# Side-chain swaps in a minibinder against Cys-tRNA(Pro)/Cys-tRNA(Cys) deacylase

The target is Cys-tRNA(Pro)/Cys-tRNA(Cys) deacylase from the Terrabacteria group.

Target sequence: MAKKKRDRGRSGAAGQKPGAAATPALQVLEQAGVPFTEVEYEHAAHMEHGYALDSAQALGLDPATVFKTLLAEVDGKPVVAVVPANAMLNLKALAKAAGGKKGSMMDPAAAERRTGYVTGGISPLGQKITSPTFIDESARELEYMLVSGGKRTLSVKLAPADLVRVAPQGKFAAVADFSRHF

Starting binder: MSLEERLPNMSYEELLKLGKELIPEEIYENAIEMGMGSPEGREFLKKMLIILIRIAIKIREEEENQ

Predicted starting complex, target first:
């Protein structure tokens, strides 16, 4: 069994712990009644040397279900992209999906200020200032996906249809570039 | 103190600004994406920026010597 993995249906009121610190992302999922599982990562040396993919494999999770959350801008307007961790963001495709012309990565310090999260722990849910959210179309075929739960050691496992429903202006779009693996 | 000697002690914001100035745009954008998507967060991005800035300085010095 993975070290801190708990298959807990902390959806809605049934999963709450009195006095537990919750991220804004967890609060959104609980308030929406979305089924999800918290996946906590051990803060070990191997996490300091690897990406979330290596940690997911150590926990027995399918790497194809691990997604990263990125802040970008399309024609100067913020957008959120959720793409597989083993892919790169296709900024041109993102710009097209958002109805614009030019995409660029948001300044990381600005992304932290806008979202209220820290780099490496940005969730697509519960951001302080919300942006339209594009989830890569590859997620449609998955039973579940993992995204950040709002801190660097926390992911949430949930159905992609639920994520797109509760994310701000959530849409599926082909925004990943799979030709460039890490 | 030279720029290269100052890099390890620069702030996150200073490294981002300097990296944007010195690192070719496509490489800089990729580094930002890798850092933002990395669970190590700022520390990973800072390490990448320092390495990439050193490479950029070296390339510019070699171009000046040709």
């Amino acid at each position: 069994m993975a070290k801190k993995k708990r298959d807990r249906g902390r959806s809605g009121a049934a999963g709450q712990k009195p006095g537990a610190a919750a991220t804004p992302a967890l609060q959104v999922l609980e308030q929406a009644g979305v089924p999800f599982t918290e996946v906590e990562y051990e803060h070990a040396a191997h996490m300091e040397h690897g990406y979330a993919l290596d940690s997911a494999q150590a926990l027995g999770l399918d790497p194809a279900t691990v997604f990263k959350t990125l802040l970008a801008e399309v024609d100067g307007k913020p957008v959120v992209a959720v793409v597989p961790a083993n892919a790169m963001l296709n900024l041109k495709a993102l710009a097209k999906a958002a109805g614009g012309k030019k995409g660029s990565m948001m300044d990381p310090a600005a992304a932290e200020r806008r979202t209220g999260y820290v780099t490496g722990g940005i969730s697509p849910l519960g951001q302080k200032i919300t942006s339209p959210t594009f989830i890569d179309e590859s997620a449609r075929e998955l039973e579940y996906m993992l995204v950040s739960g709002g801190k660097r050691t926390l992911s949430v496992k949930l159905a992609p249809a639920d994520l797109v429903r509760v994310a701000p202006q959530g849409k599926f779009a082909a925004v990943a570039d799979f030709s460039r693996h890490f | 103190m030279s720029l290269e000697e100052r890099l390890p002690n620069m702030s996150y914001e200073e490294l981002l600004k300097l990296g944007k100035e010195l690192i070719p745009e496509e490489i800089y954008e990729n580094a930002i994406e890798m850092g933002m998507g990395s669970p190590e967060g700022r520390e990973f991005l800072k390490k990448m920026l320092i390495i990439l800035i050193r490479i950029a300085i070296k390339i510019r010095e070699e171009e000046e010597n040709q």

Every structure and outcome here is a computer prediction, with nothing measured in a lab.

## E33->K + F44->R

What do positive charges in binder helices 3 and 4 do?

E33->K + F44->R is a large predicted loss against the starting design. Binder E33 forms a salt bridge with target K68, hydrogen-bonds to the L89 backbone and lies against L70, M88, L89 and M105. A lysine could repel target K68, but the model cannot place this variant reliably, and either swap may contribute.

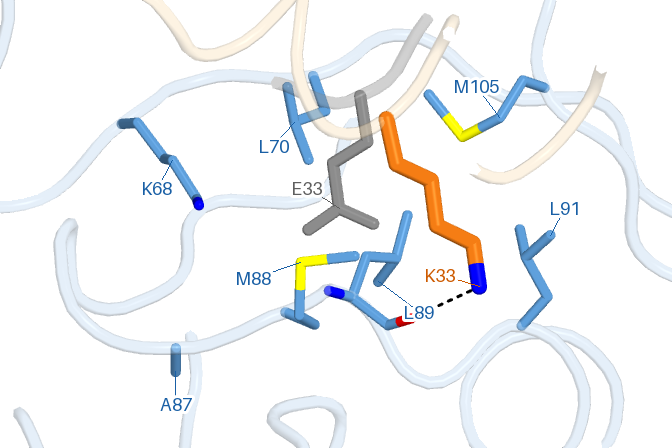
Binder E33->K, old side chain gray and new orange, with target K68, L70, M88, L89 and M105 in blue. Only one of the repeated predictions is pictured each time, with dashes for its possible hydrogen bonds; only those that persist from model to model count as bonds in the text.

## E40->Q + R42->E

What if the binder loop after helix 3 loses a charge and a helix 4 charge is reversed?

E40->Q + R42->E comes out behind in the prediction. Binder E40's hydrogen bonds with target H49 and R152 give way to a faint contact with E48. Binder R42's salt bridge to target E112 also disappears, as expected when both partners are acidic. Either loss could matter.

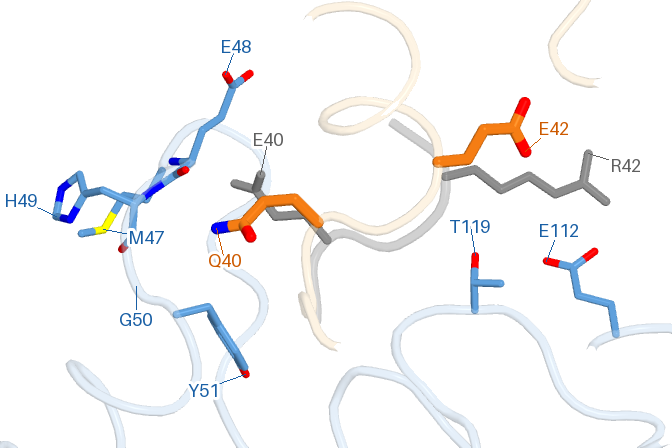
Binder E40->Q + R42->E with target E48, H49 and E112.

## Y12->S + N30->R

How does the binder fare with serine in helix 2 and arginine in helix 3?

Y12->S + N30->R leaves the prediction about level and is not kept. Binder R30 stays against target M88, adding a hydrogen bond to the L89 backbone and a salt bridge with D177. Binder S12 loses the tyrosine's light contacts, and other contacts shift, so gains and losses may cancel.

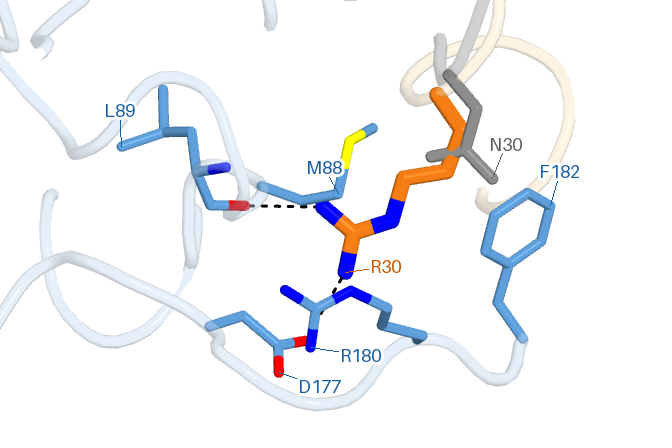
Binder N30->R with target M88, L89 and D177.

## P39->K + E40->V

Does it matter if the binder loop carries lysine and valine?

By the model, P39->K + E40->V is about as likely to bind as the starting design, which stays. Binder P39 rests on target Y51, whereas K39 reaches Y41, A52 and R152, hydrogen-bonding to the R152 backbone. Binder V40 loses the glutamate's hydrogen bonds. This loop seems to allow more than one arrangement.

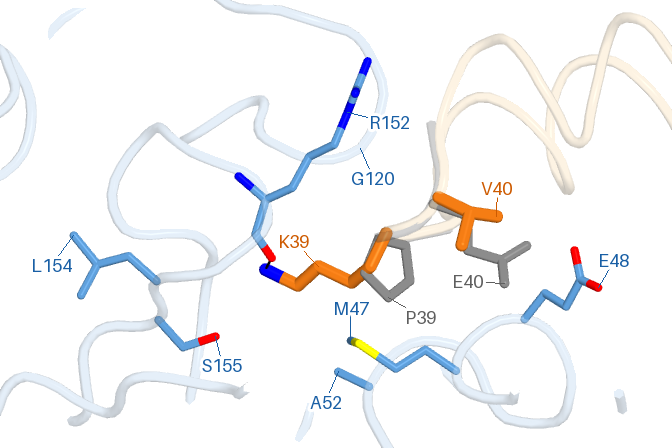
Binder P39->K + E40->V with target E48, A52 and R152.

## E26->Q + F44->E

What follows when binder helix 3 loses an acid and helix 4 gains one?

The model makes E26->Q + F44->E less likely to bind. Binder position 26 only grazes target R180 either way, and position 44 has no lasting target contact. Binder E40 loses its backbone hydrogen bond to target R152, but the contacts explain little. Replacing a hydrophobic ring with a charge might disturb the binder's own packing.

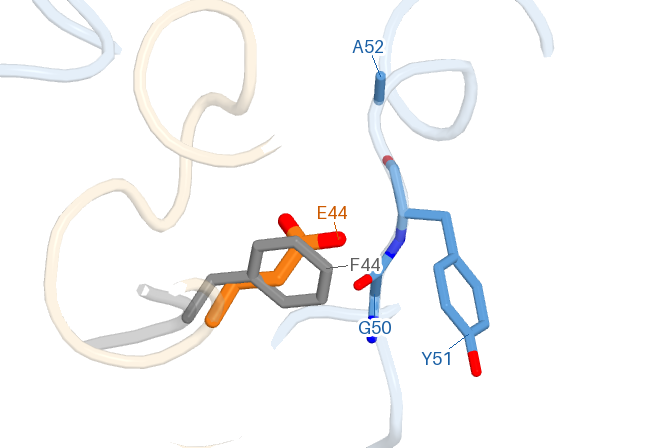
Binder F44->E with target G50, Y51 and A52.

## Y12->K + M36->K

How do lysines in binder helices 2 and 3 fare?

Y12->K + M36->K falls far behind in the prediction, with no reliable placement on the target. Binder Y12 is peripheral at this stage, while M36 nestles among target L70, L71, M105 and P108. Burying a charge in that hydrophobic patch is the likelier cause, though neither swap is tested alone.

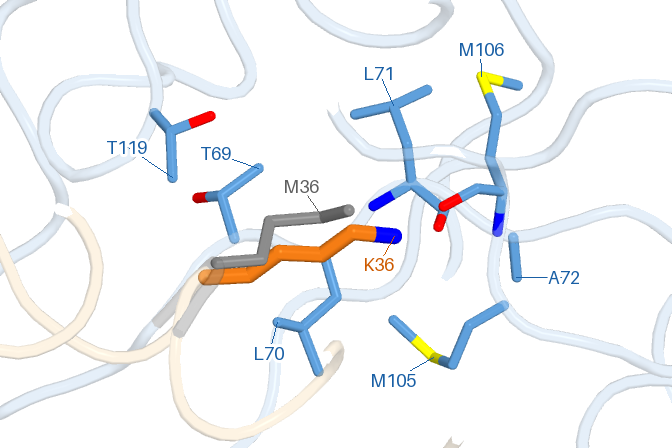
Binder M36->K, laid onto the earlier design's pose, with target L70, L71 and M105.

## E33->Y + F44->Y

What happens with tyrosines in binder helices 3 and 4?

A large predicted loss follows E33->Y + F44->Y, and the model finds no convincing complex. Tyrosine cannot reproduce binder E33's salt bridge to target K68, and its ring may crowd target L70, M88 and M105. The swap at binder position 44 adds only a hydroxyl, but cannot be ruled out.

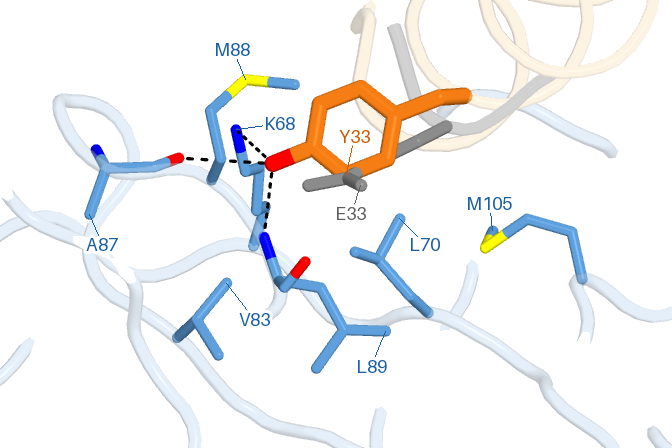
Binder E33->Y with target K68, L70, M88 and M105.

## M36->N + G37->D

What if the end of binder helix 3 becomes more polar?

M36->N + G37->D is far less likely to bind, by the model, and its position on the target is uncertain. Asparagine is shorter and more polar than methionine, so it probably covers target L70, L71 and M105 poorly. Binder G37, which skims target K68 and L70, gains a charge at the same time, so this variant alone cannot separate the effects.

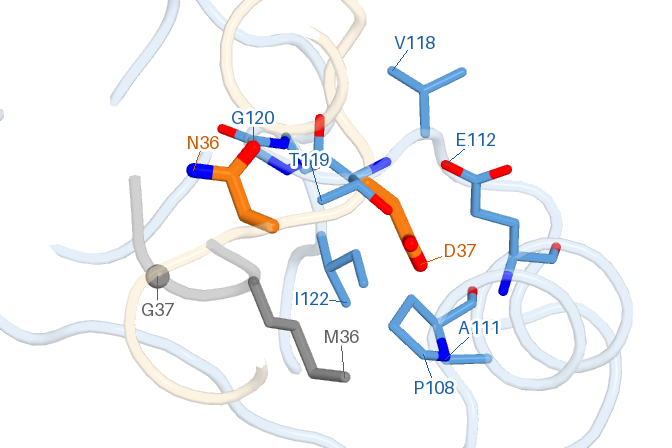
Binder M36->N + G37->D, laid onto the earlier design's pose, with target P108, A111, G120 and I122.

## E29->Q + F44->E

How does glutamine in binder helix 3 combine with glutamate in helix 4?

The prediction puts E29->Q + F44->E far behind. Binder Q29 touches target L91 and M105 but lacks E29's hydrogen bond to the M105 backbone, while binder E44 stays off the target. The loss exceeds that of the earlier variant with F44->E, hinting that this hydrogen bond matters.

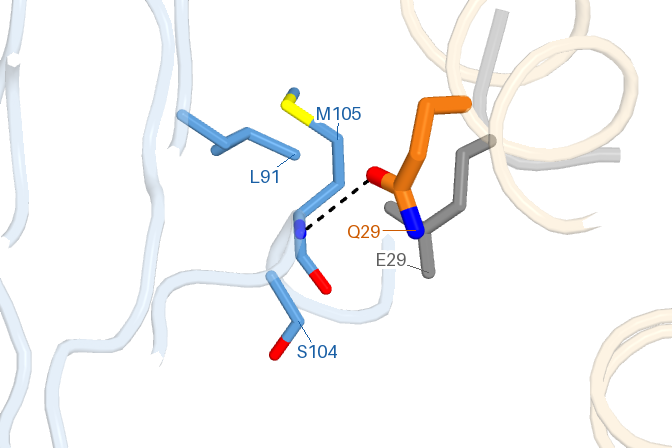
Binder E29->Q with target L91, S104 and M105.

## E40->L + L45->F

What do leucine in the binder loop and phenylalanine in helix 4 bring?

E40->L + L45->F brings a predicted loss. Binder L40 gives up the hydrogen bonds with target H49 and R152 and merely brushes G50 and Y51. Binder F45 hardly reaches target P108, where L45 sat snugly. Hydrophobic bulk apparently offers little without a matching shape.

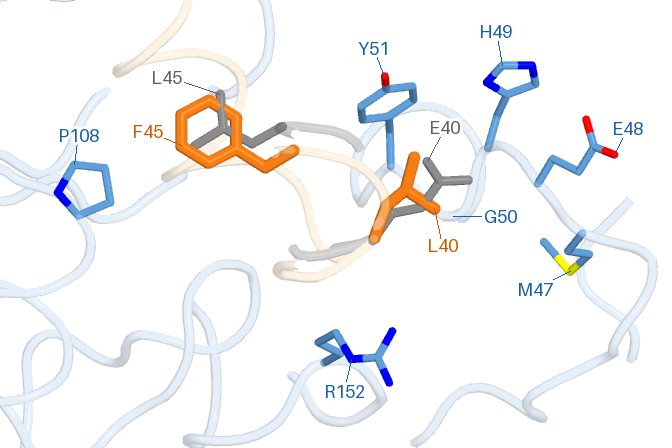
Binder E40->L + L45->F with target H49, G50, Y51, P108 and R152.

## E29->N + G37->D

What is the effect of asparagine and aspartate in binder helix 3?

E29->N + G37->D comes out ahead in the prediction and becomes the best design so far. Binder N29 keeps the hydrogen bond to the target M105 backbone and adds contact with L91, so the shorter amide may fit better than glutamine. Binder D37 settles against the oppositely charged target K68.

Binder M36 trades target P108 for A111 and gains a backbone hydrogen bond with G120, though that bond also appears in losing variants. Neither swap earns sole credit, but the presence of D37 here points to M36->N as the trouble in their earlier pairing.

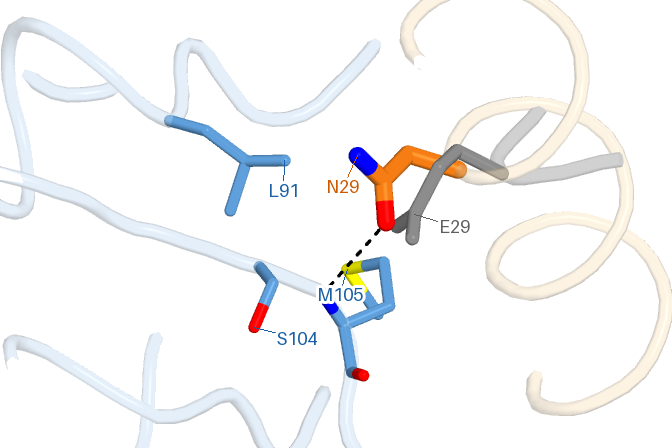
Binder E29->N with target L91, S104 and M105.

## E33->L + L45->F

How does this binder respond to leucine in helix 3 and phenylalanine in helix 4?

Against the best design so far, E33->L + L45->F is a large predicted loss, with no dependable complex. Leucine can make neither of binder E33's polar links to target K68 and L89, and its branched shape may fit badly. L45->F belongs to an earlier losing variant too, so it may share the blame.

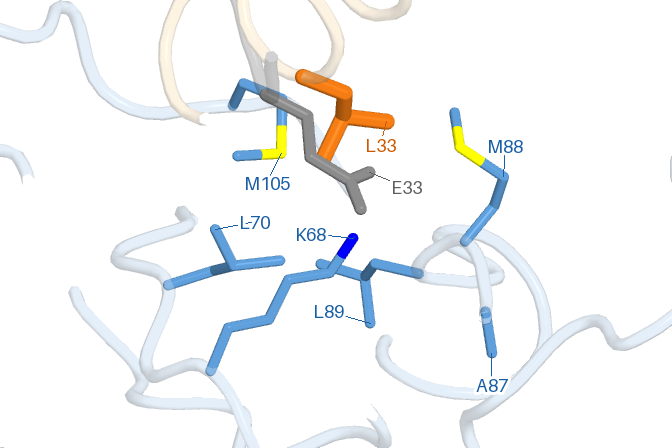
Binder E33->L with target K68, M88, L89 and M105.

## G35->A + R42->P

What comes of alanine in binder helix 3 and proline near the start of helix 4?

G35->A + R42->P is a predicted gain, and both swaps join the best design so far. Binder R42 by now only skims target A109 and E112, whereas P42 sits against P108, A109 and E112. Proline often suits a helix's first turn, and its compact ring may allow a closer approach.

Binder A35 lightly touches target P108 as well as T119, and binder Y12 gains hydrogen bonds to target D107 and the A109 backbone. Each swap's share is unknown.

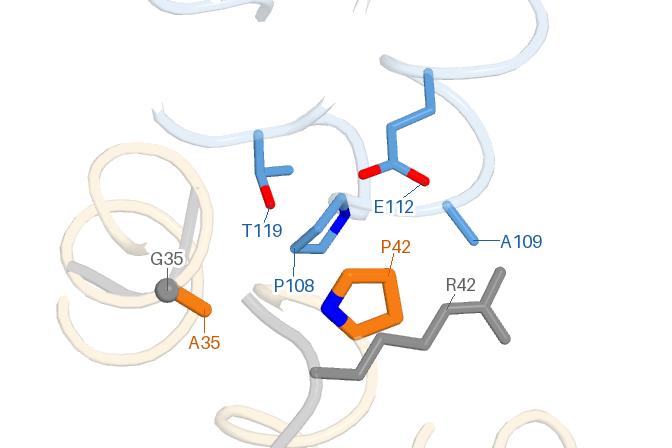
Binder G35->A + R42->P with target P108, A109, E112 and T119.

## I32->N + E33->A

What if neighbors in binder helix 3 become asparagine and alanine?

I32->N + E33->A roughly ties with the best design so far in the prediction and is not kept. Binder N32 still touches target M105 and exchanges P108 for D107. Binder A33 retains only target M105, losing the salt bridge and hydrogen bond.

Those links thus appear dispensable in this design. The earlier losses involving binder position 33 may reflect ill-fitting larger side chains, their partner swaps or less support from the remaining interface.

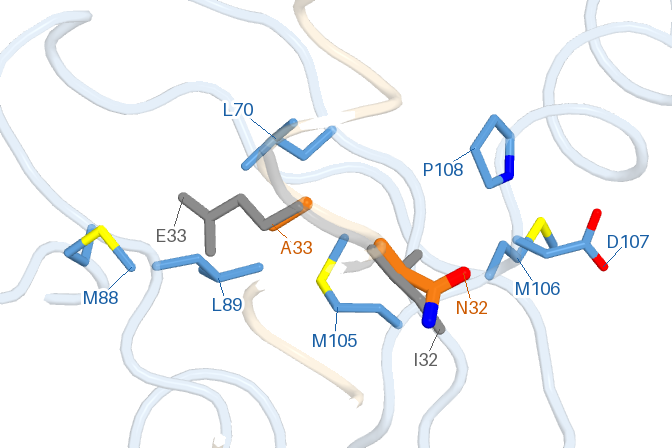
Binder I32->N + E33->A with target L70, M105, D107 and P108.

## E25->M + N30->Q

Do methionine and glutamine earlier in binder helix 3 change anything?

The prediction hardly moves with E25->M + N30->Q, and neither swap is carried forward. Binder M25 loses the glutamate's salt bridge to target K102, while binder Q30 keeps target M88 but loses F182. These contacts seem to contribute little.

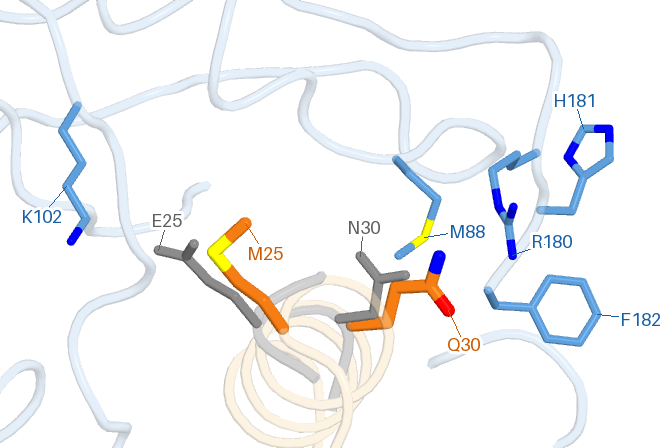
Binder E25->M + N30->Q with target M88, K102 and F182.

## Y12->E + P42->N

What happens when polar side chains replace rings in binder helices 2 and 4?

By the model, Y12->E + P42->N is less likely to bind than the best design so far. Binder E12 loses the tyrosine's hydrogen bonds to target D107 and A109, and D107 may repel it. Binder N42 keeps none of the proline's contacts, and binder G41 loses its backbone hydrogen bond to target T119. Both swaps plausibly contribute.

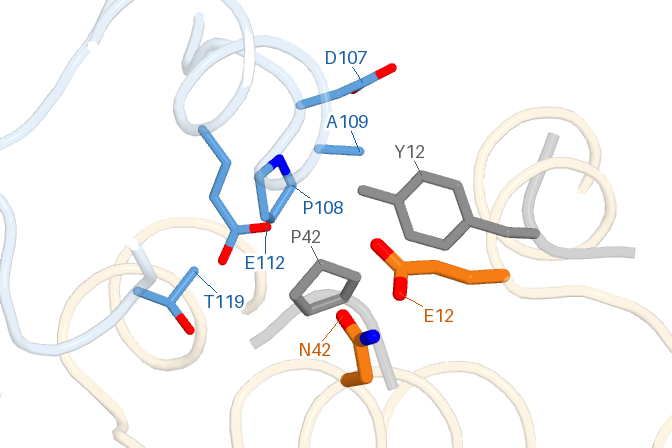
Binder Y12->E + P42->N with target D107, P108, A109, E112 and T119.

## S38->E + G41->D

How do acids in the binder loop and at the start of helix 4 fare?

S38->E + G41->D lands far behind the best design so far in the prediction. Binder S38 and G41 each make a backbone hydrogen bond to target T119. Both bonds vanish, along with several contacts of binder Y12. The turn may need small residues to hold its backbone close to the target.

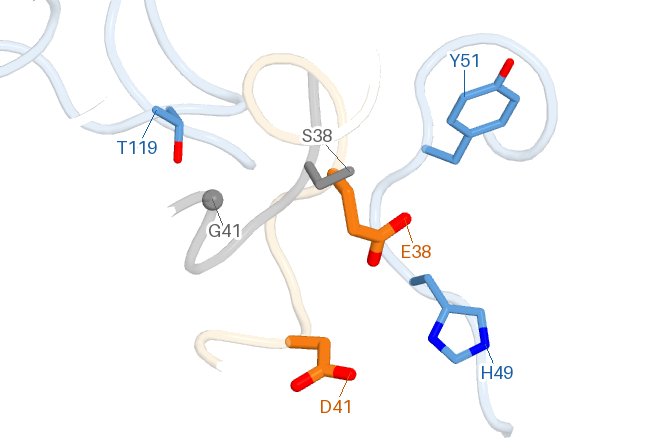
Binder S38->E + G41->D with target H49, Y51 and T119.

## E29->N + G35->A + G37->D + R42->P

The best design overall carries these four swaps. It comes out far ahead of the start in the prediction, and its interface is modelled with confidence.

Final binder: MSLEERLPNMSYEELLKLGKELIPEEIYNNAIEMAMDSPEGPEFLKKMLIILIRIAIKIREEEENQ

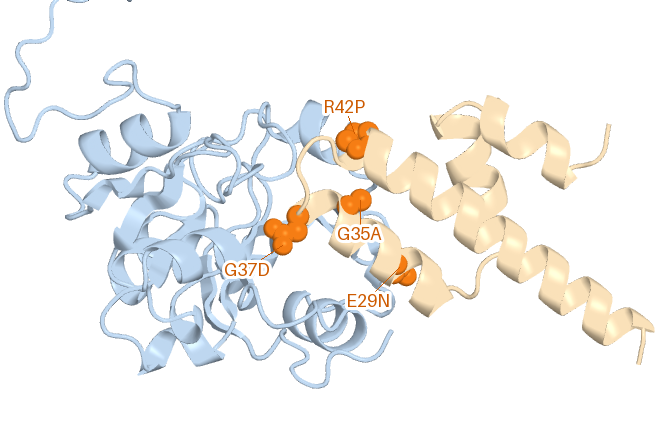
The whole final complex, with the target pale blue, the binder pale orange and side chains that differ from the start as orange spheres.

## What this target wants from a binder

Because the swaps come in pairs, preferences at single positions are inferences. The predictions favor a binder helix 3 that sets hydrophobic M36 among target L70, L71, M105, A111 and I122. They also favor a side chain such as binder N29 that hydrogen-bonds to the target M105 backbone, with binder D37 beside target K68. Binder position 33 suits glutamate, though alanine is tolerated alongside N32.

Beyond that helix, the predictions favor small binder residues S38 and G41 next to target T119, and compact P42, introduced with A35, against target P108, A109 and E112. Binder Y12 then reaches target D107, and binder L45 rests on target P108. Binder positions 25, 30 and 39 look more permissive.

The predictions disfavor variants with lysine or asparagine at binder position 36; lysine, tyrosine or leucine at 33; glutamine at 29; phenylalanine at 45; or acids at 12, 38, 41, 42 or 44.